The binder covers a surface of the Lactobacillaceae ribosome maturation factor RimP that runs from a helix bearing both nonpolar and acidic side chains, across several strands and loops, to a hydrophobic stretch near the C-terminus. It is a minibinder of 63 residues in three helices.

The target sequence is: MSELTDKVAKLIAPIISDFKDINLFDIDFNKEGSDWYLHVYVDKNGGISVDDCALISDQISTKLDGYPDLIETAYYLDVSSPGAERVLKTENSLNQSINKYVHVSLYQKINGKKEFEGYLTQVNKNDLVIEYLDKGRQKKLSFNRPDIAQIRLAIDFSKLG

The binder starts as: MLSEEELMIIYREVIRFAIKNRASKEEVEDLMKKILEEFKDDPNEERLAFIFRLILRNLYRRR

Predicted structure:
Amino acid sequence: MSELTDKVAKLIAPIISDFKDINLFDIDFNKEGSDWYLHVYVDKNGGISVDDCALISDQISTKLDGYPDLIETAYYLDVSSPGAERVLKTENSLNQSINKYVHVSLYQKINGKKEFEGYLTQVNKNDLVIEYLDKGRQKKLSFNRPDIAQIRLAIDFSKLG
Amino acid sequence: MLSEEELMIIYREVIRFAIKNRASKEEVEDLMKKILEEFKDDPNEERLAFIFRLILRNLYRRR
Repeated sequence: MSELTDKVAKLIAPIISDFKDINLFDIDFNKEGSDWYLHVYVDKNGGISVDDCALISDQISTKLDGYPDLIETAYYLDVSSPGAERVLKTENSLNQSINKYVHVSLYQKINGKKEFEGYLTQVNKNDLVIEYLDKGRQKKLSFNRPDIAQIRLAIDFSKLG
Repeated sequence: MLSEEELMIIYREVIRFAIKNRASKEEVEDLMKKILEEFKDDPNEERLAFIFRLILRNLYRRR
């Protein structure tokens, strides 16, 4: 909790109230890698749509443009539902994601990298395995679970023409 | 047909692509064109086009 997120919450509350059945779930302001993010988490009874998130984001962004001194650092606005990140926190969610494309972030760099993407092929007691193509070659990476900061669903953009 | 889950993932991943790569507006527009072409016969293509316009306004608006 911070004074900044309280101020943002008050500022955007009228915007949120204009959307039927949408609730502000949480606001978070943090640094991820080299970039600051203002996360506005919203939820809707029956499920929030991507259209809702995009429209709310546009209105919040417009509102924040009127208060350029409120957040002094450069930042990115992210309006989403609590489940939109598709973070895989449970054994069930991990097992259901076998053969799906994932993004893995680590607490500490390995070989100069903290973030990896690939297809989740194994969910073991102590580690997870992803497989990916690197310059046409199939490669495999295993991550010890304690080293993993986050694992979530992602999209393999290399499959686009 | 694109599912709601797939639409949400595309929405978030396009934003991440732009941020992680310090992408220009043109680079993001090129990615968006490729995605729209991939789904040109999908009933939800119009929804993707709409949210893509909102993404561009958010990312390349002065702050």

All structures and effects described here come from computation, so they are plausible predictions that no experiment has checked. Each mutant is made from the best binder so far, the baseline, and compared with it. Residues belong to the binder unless marked as the target's or RimP's.

## Positions 17 and 51

What does F17Y/I51V do, adding a hydroxyl in helix 1 and trimming a methyl in helix 3? It is expected to help, and both substitutions enter the baseline. Y17 settles against target F157, which F17 only grazes, while V51 keeps the isoleucine's contacts with target V50 and A54. Closer aromatic packing may explain the gain, though neither substitution is tested alone.

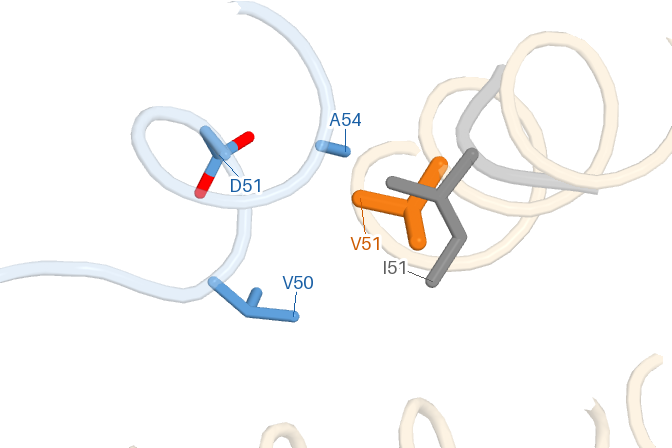
I51V beside target V50, D51 and A54, with the old side chain gray, the new one orange and target residues blue. These views use one predicted model apiece and draw its polar contacts as dashes; a bond that most other predictions lack is treated as absent in the text.

## Positions 47 and 54

How does helix 3 take R47E/L54F? The pair is predicted to be very harmful. In the baseline, R47 forms a salt bridge with target D51, and L54 rests on target A54, L55 and D58. The mutant cannot be placed reliably, so charge repulsion and crowding by the ring are only possible causes.

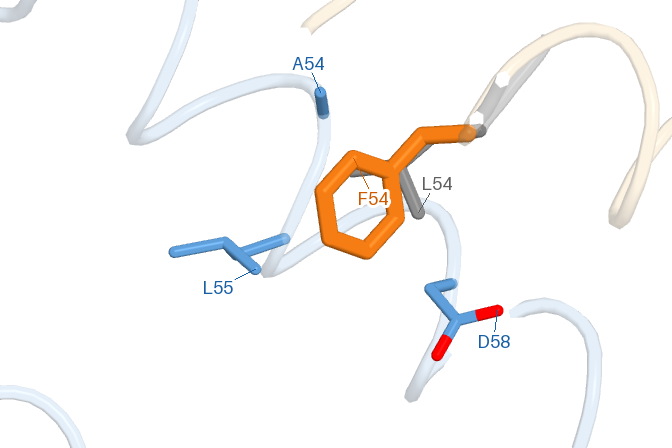
L54F with target A54, L55 and D58.

## Positions 8 and 9

Do the two rings of M8F/I9F suit helix 1? They are expected to hurt. F8 keeps the methionine's contacts with target V50 and C53 and adds RimP's I48 and S49. F9 likewise keeps target L153 and I155 and adds RimP's R86 and A154. The broader contact does not explain the setback.

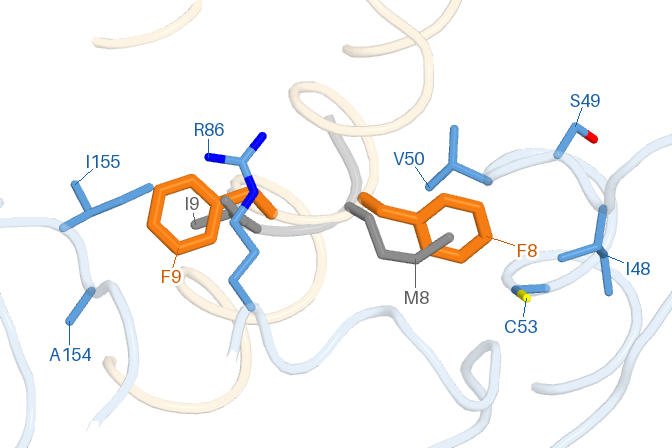
M8F/I9F among target I48, S49, V50, C53, R86, A154 and I155.

## Positions 4 and 54

What follows from E4W/L54I? This mutant is expected to hurt badly. E4, early in helix 1, lies against target S49 and hydrogen-bonds to the backbone of target V50. Tryptophan cannot mimic that carboxylate, and isoleucine branches closer to the backbone than leucine, which may alter the fit against RimP's helix. With no dependable model of this complex, either could be responsible.

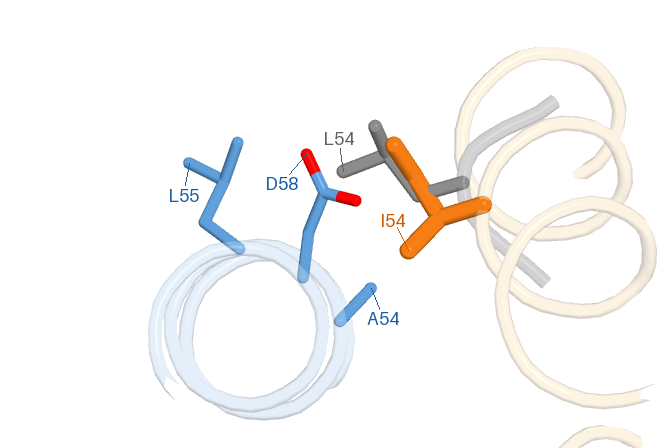
L54I with target A54, L55 and D58.

## Positions 16 and 19

Does shortening two helix 1 side chains with R16Q/I19V matter? It is predicted to be harmless but no improvement, so the baseline stays. R16 pairs with target E85 while sitting near the like charge of target R152. Q16 gives up the salt bridge and hydrogen-bonds to that arginine, perhaps an even trade. V19 keeps target D35 and Y76 but loses target Y37.

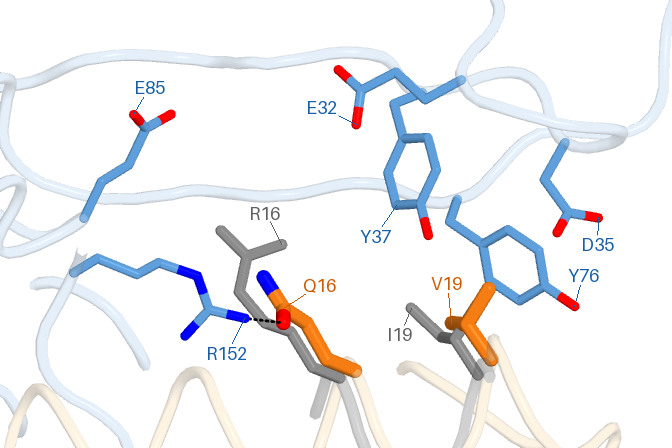
R16Q/I19V near target D35, Y37, Y76, E85 and R152.

## Positions 9 and 13

What if I9D/E13T moves a negative charge one turn along helix 1? The move is predicted to be very harmful. D9 gains a salt bridge to target R86 but leaves target L153. T13 still touches target F157, yet loses the glutamate's bridge to target R152 and its packing against target A154 and I155. The new charge pair apparently cannot repay these losses.

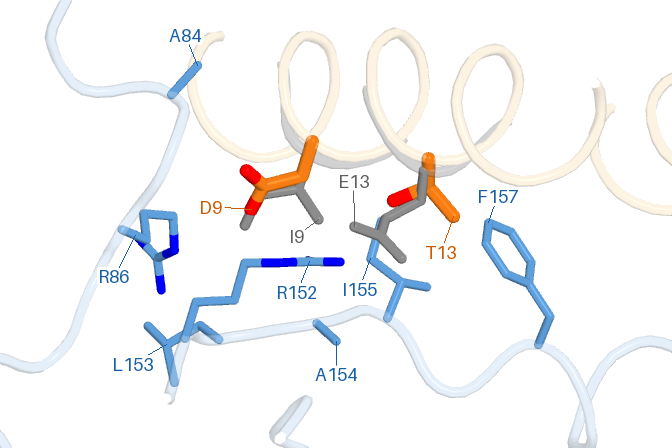
I9D/E13T with target R86, R152, L153, A154, I155 and F157.

## Positions 12 and 57

Can aromatic rings replace arginines, as in R12F/R57Y? The exchange is expected to hurt greatly. In helix 1, R12 forms salt bridges with target D78 and E85 and a hydrogen bond with target S80, whereas F12 merely leans on target S80 and A84. In helix 3, Y57 hardly reaches target D58, and binder R61 also loses its bridge to that residue. These acids probably need positive partners.

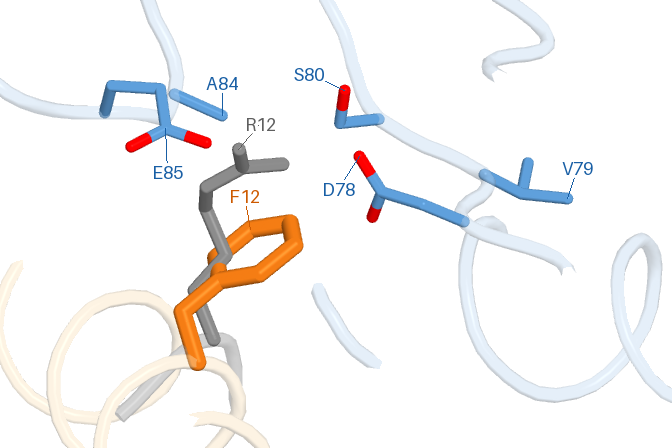
R12F beside target D78, S80, A84 and E85.

## Positions 4 and 51

How does E4L/V51M fare at RimP's helix? It is predicted to be strongly harmful, and its bound arrangement is uncertain. A leucine side chain cannot make E4's hydrogen bond to the target backbone, and methionine may be too long for the spot where V51 meets target V50 and A54.

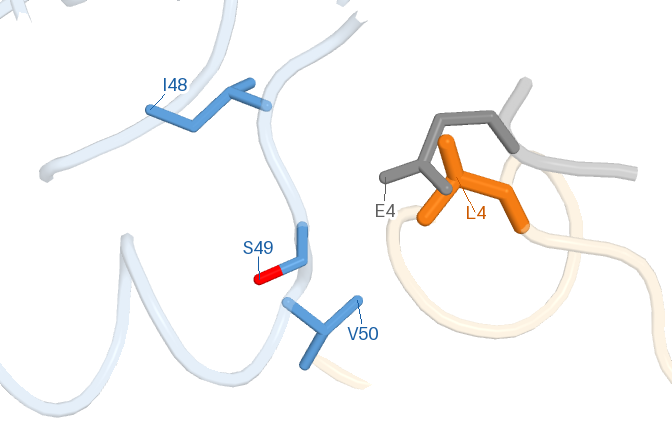
E4L next to target I48, S49 and V50.

## Positions 4 and 31

What about E4H/L31M, which keeps position 4 polar? It is expected to hurt severely. H4 has no lasting contact with the target, while M31 in helix 2 lies against target F157 as leucine does. That points toward the loss of E4's hold on target S49 and V50, without proving it.

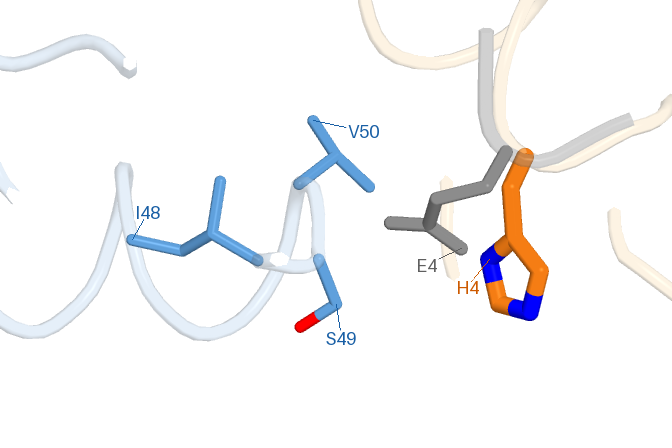
E4H next to target I48, S49 and V50.

## Positions 17 and 50

What happens when Y17V/F50L removes two rings? The result is predicted to be very harmful. V17 still touches target F157, but L50 in helix 3 loses the phenylalanine's contact with target L55. Smaller side chains may cover these nonpolar patches less well, and valine is also a poorer helix former.

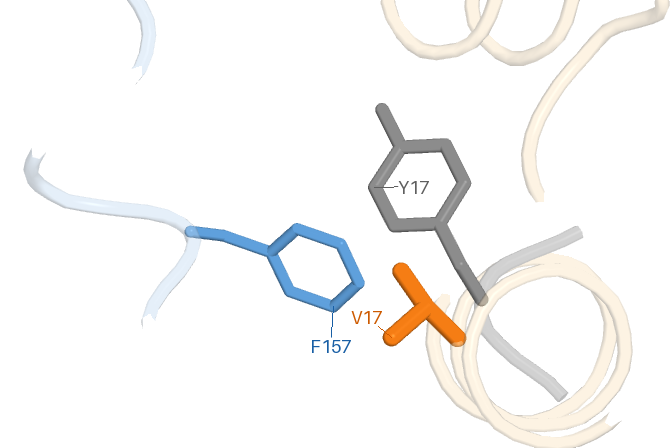
Y17V beside target F157.

## Positions 7 and 47

Is the more hydrophobic L7F/R47L a match for RimP's helix? It is expected to hurt a great deal. In the baseline, L7 of helix 1 sits on target V50, next to the aspartate that pairs with R47. Leucine cannot form that salt bridge and F7 may be too bulky, though the mutant yields no trustworthy structure to check.

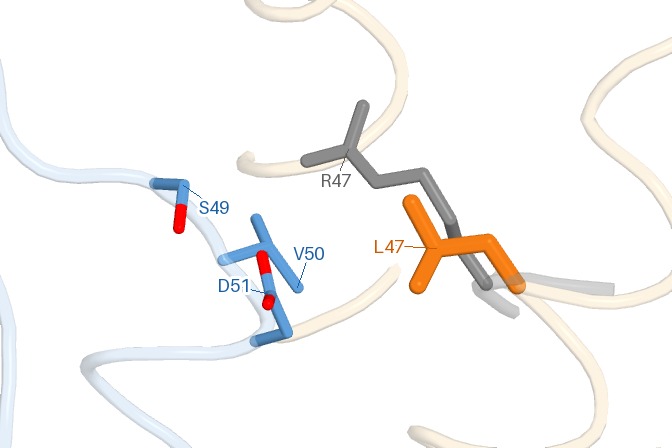
R47L near target S49, V50 and D51.

## Positions 5 and 20

Can helix 1 trade two charges for leucines through E5L/K20L? The trade is predicted to be harmful. E5 pairs with target R86 and K20 with target E115, while neither leucine finds a steady partner. Two salt bridges seem to be given up for nothing in return.

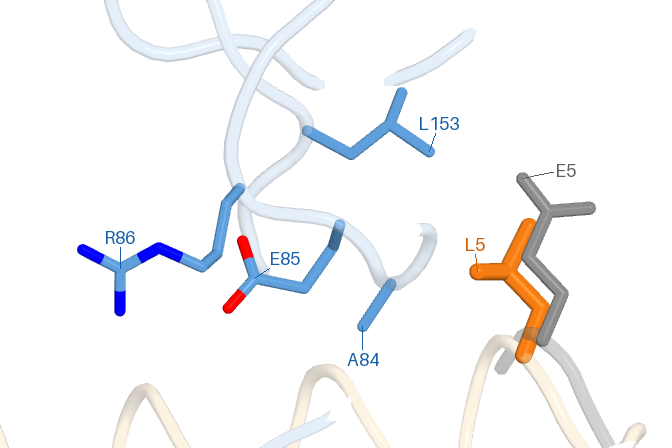
E5L with target A84, E85, R86 and L153.

## Positions 11 and 20

Where does Y11A/K20R lead? It is expected to hurt. Y11 spreads over target V50, C53 and A54, whereas alanine only brushes the first of them. R20 stays positive but switches its salt bridge from target E115 to target E117. Lost packing is a plausible cause, although the switch may also count.

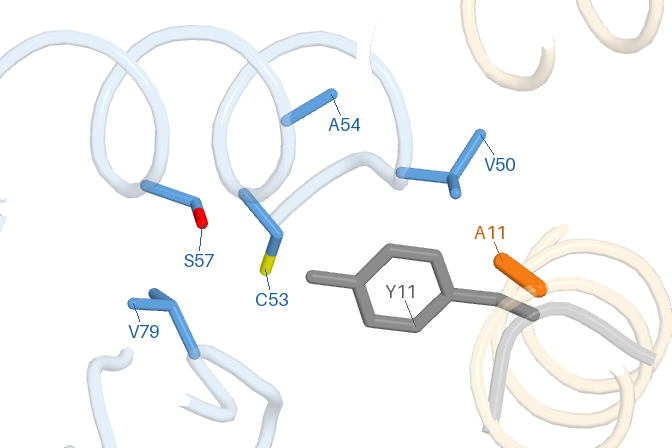
Y11A facing target V50, C53, A54, S57 and V79.

## Positions 9 and 12

Does the conservative pair I9L/R12K make a difference? It is predicted to be helpful, and both substitutions join the baseline. L9 keeps target L153 and I155 and adds target A154. K12 preserves the arginine's bridges to target D78 and E85 and its hydrogen bond to target S80. Nearby, E13 gains a hydrogen bond to the backbone of target I155, while E5 loses target R86. Helix 1 may simply seat better, and the credit belongs to the pair.

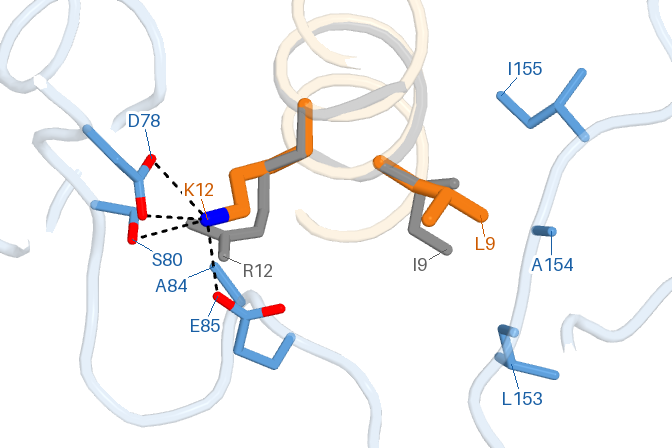
I9L/R12K among target D78, S80, E85, L153, A154 and I155.

## Positions 12 and 47

Will neutral polar groups serve in K12T/R47Q? They are expected to hurt markedly. T12 loses the bridges to target D78 and E85 and scarcely reaches target S80 and A84. Q47 touches target V50 and still meets target D51, through a hydrogen bond in place of a salt bridge. Polarity alone seems a poor replacement for length and positive charge.

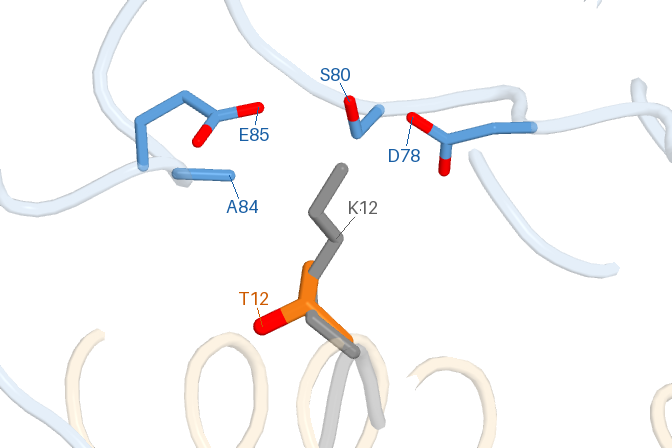
K12T beside target D78, S80, A84 and E85.

## Positions 31 and 54

What comes of adding a ring and a charge with L31F/L54K? The combination is predicted to be highly harmful. F31 stays on target F157. K54 gains a salt bridge with target D58 but gives up target L55, and E4 loses its hold on target S49 and V50. Leucine's nonpolar shape may matter more here than an extra charge pair.

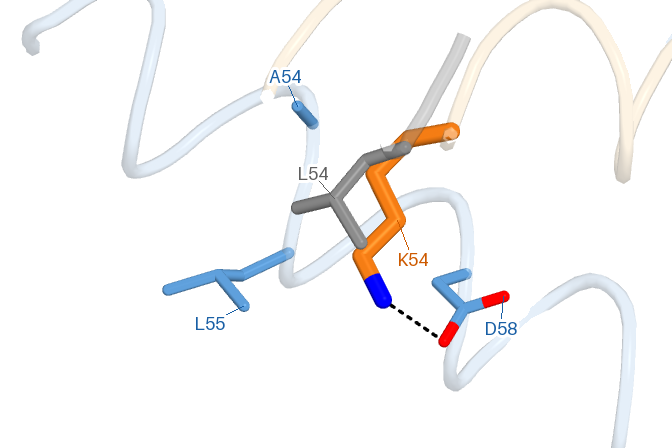
L54K with target A54, L55 and D58.

## Positions 6 and 8

How does helix 1 respond to E6D/M8L? The mutant is predicted to be harmless, about level with the baseline, and is not carried forward. E6 has no stable target contact, and D6 only skims target R86. L8 keeps the methionine's contacts with target V50 and A84 but loses target C53, which Y11 now touches, perhaps in compensation.

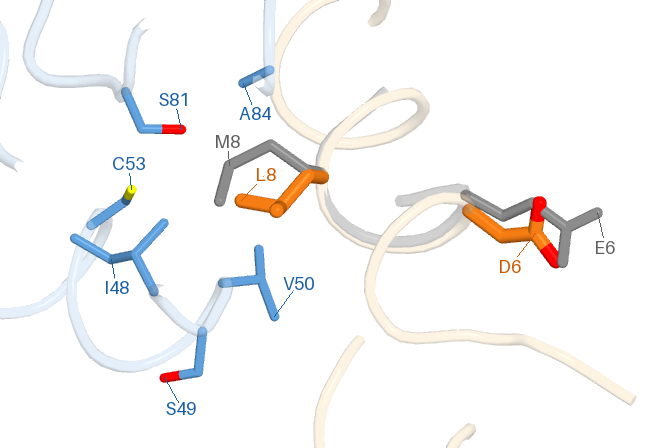
E6D/M8L near target I48, S49, V50, C53, S81 and A84.

## The design and its target

The best design carries I9L/R12K/F17Y/I51V and is predicted to be far better than the starting binder.

Its sequence is: MLSEEELMLIYKEVIRYAIKNRASKEEVEDLMKKILEEFKDDPNEERLAFVFRLILRNLYRRR

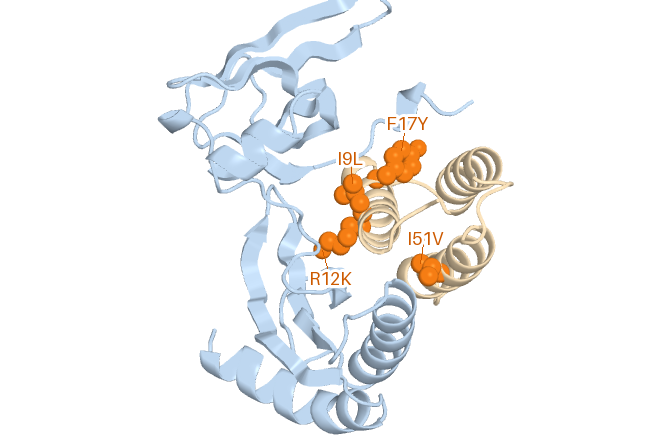
The whole final complex, with the target pale blue, the binder pale orange and the side chains of I9L/R12K/F17Y/I51V as orange spheres.

Because substitutions come in pairs, the preferences of single positions are inferences. The predictions favor long, positive side chains facing RimP's acids: lysine or arginine at 12 for target D78 and E85, R47 for target D51, and R57 and R61 around target D58. They also favor glutamate at 4 and 13, where it hydrogen-bonds to the target backbone despite nearby negative charge, with E13 also pairing with target R152.

Against RimP's helix, the favored packing comes from L7, methionine or leucine at 8, Y11, F50, a compact V51 and L54. Near RimP's C-terminus, it comes from L9 on target L153 to I155 and from Y17 and L31 on target F157. Positions 6, 16 and 19 appear to tolerate modest changes.

The predictions argue against replacing E4, removing the positive charge at 12 or 47, reshaping L54, or shrinking the rings at 11, 17 and 50. New rings and new salt bridges bring no expected gain in the mutants that try them. What the predictions favor on this surface is small adjustments of fit that keep the central charge pairs and backbone hydrogen bonds in place.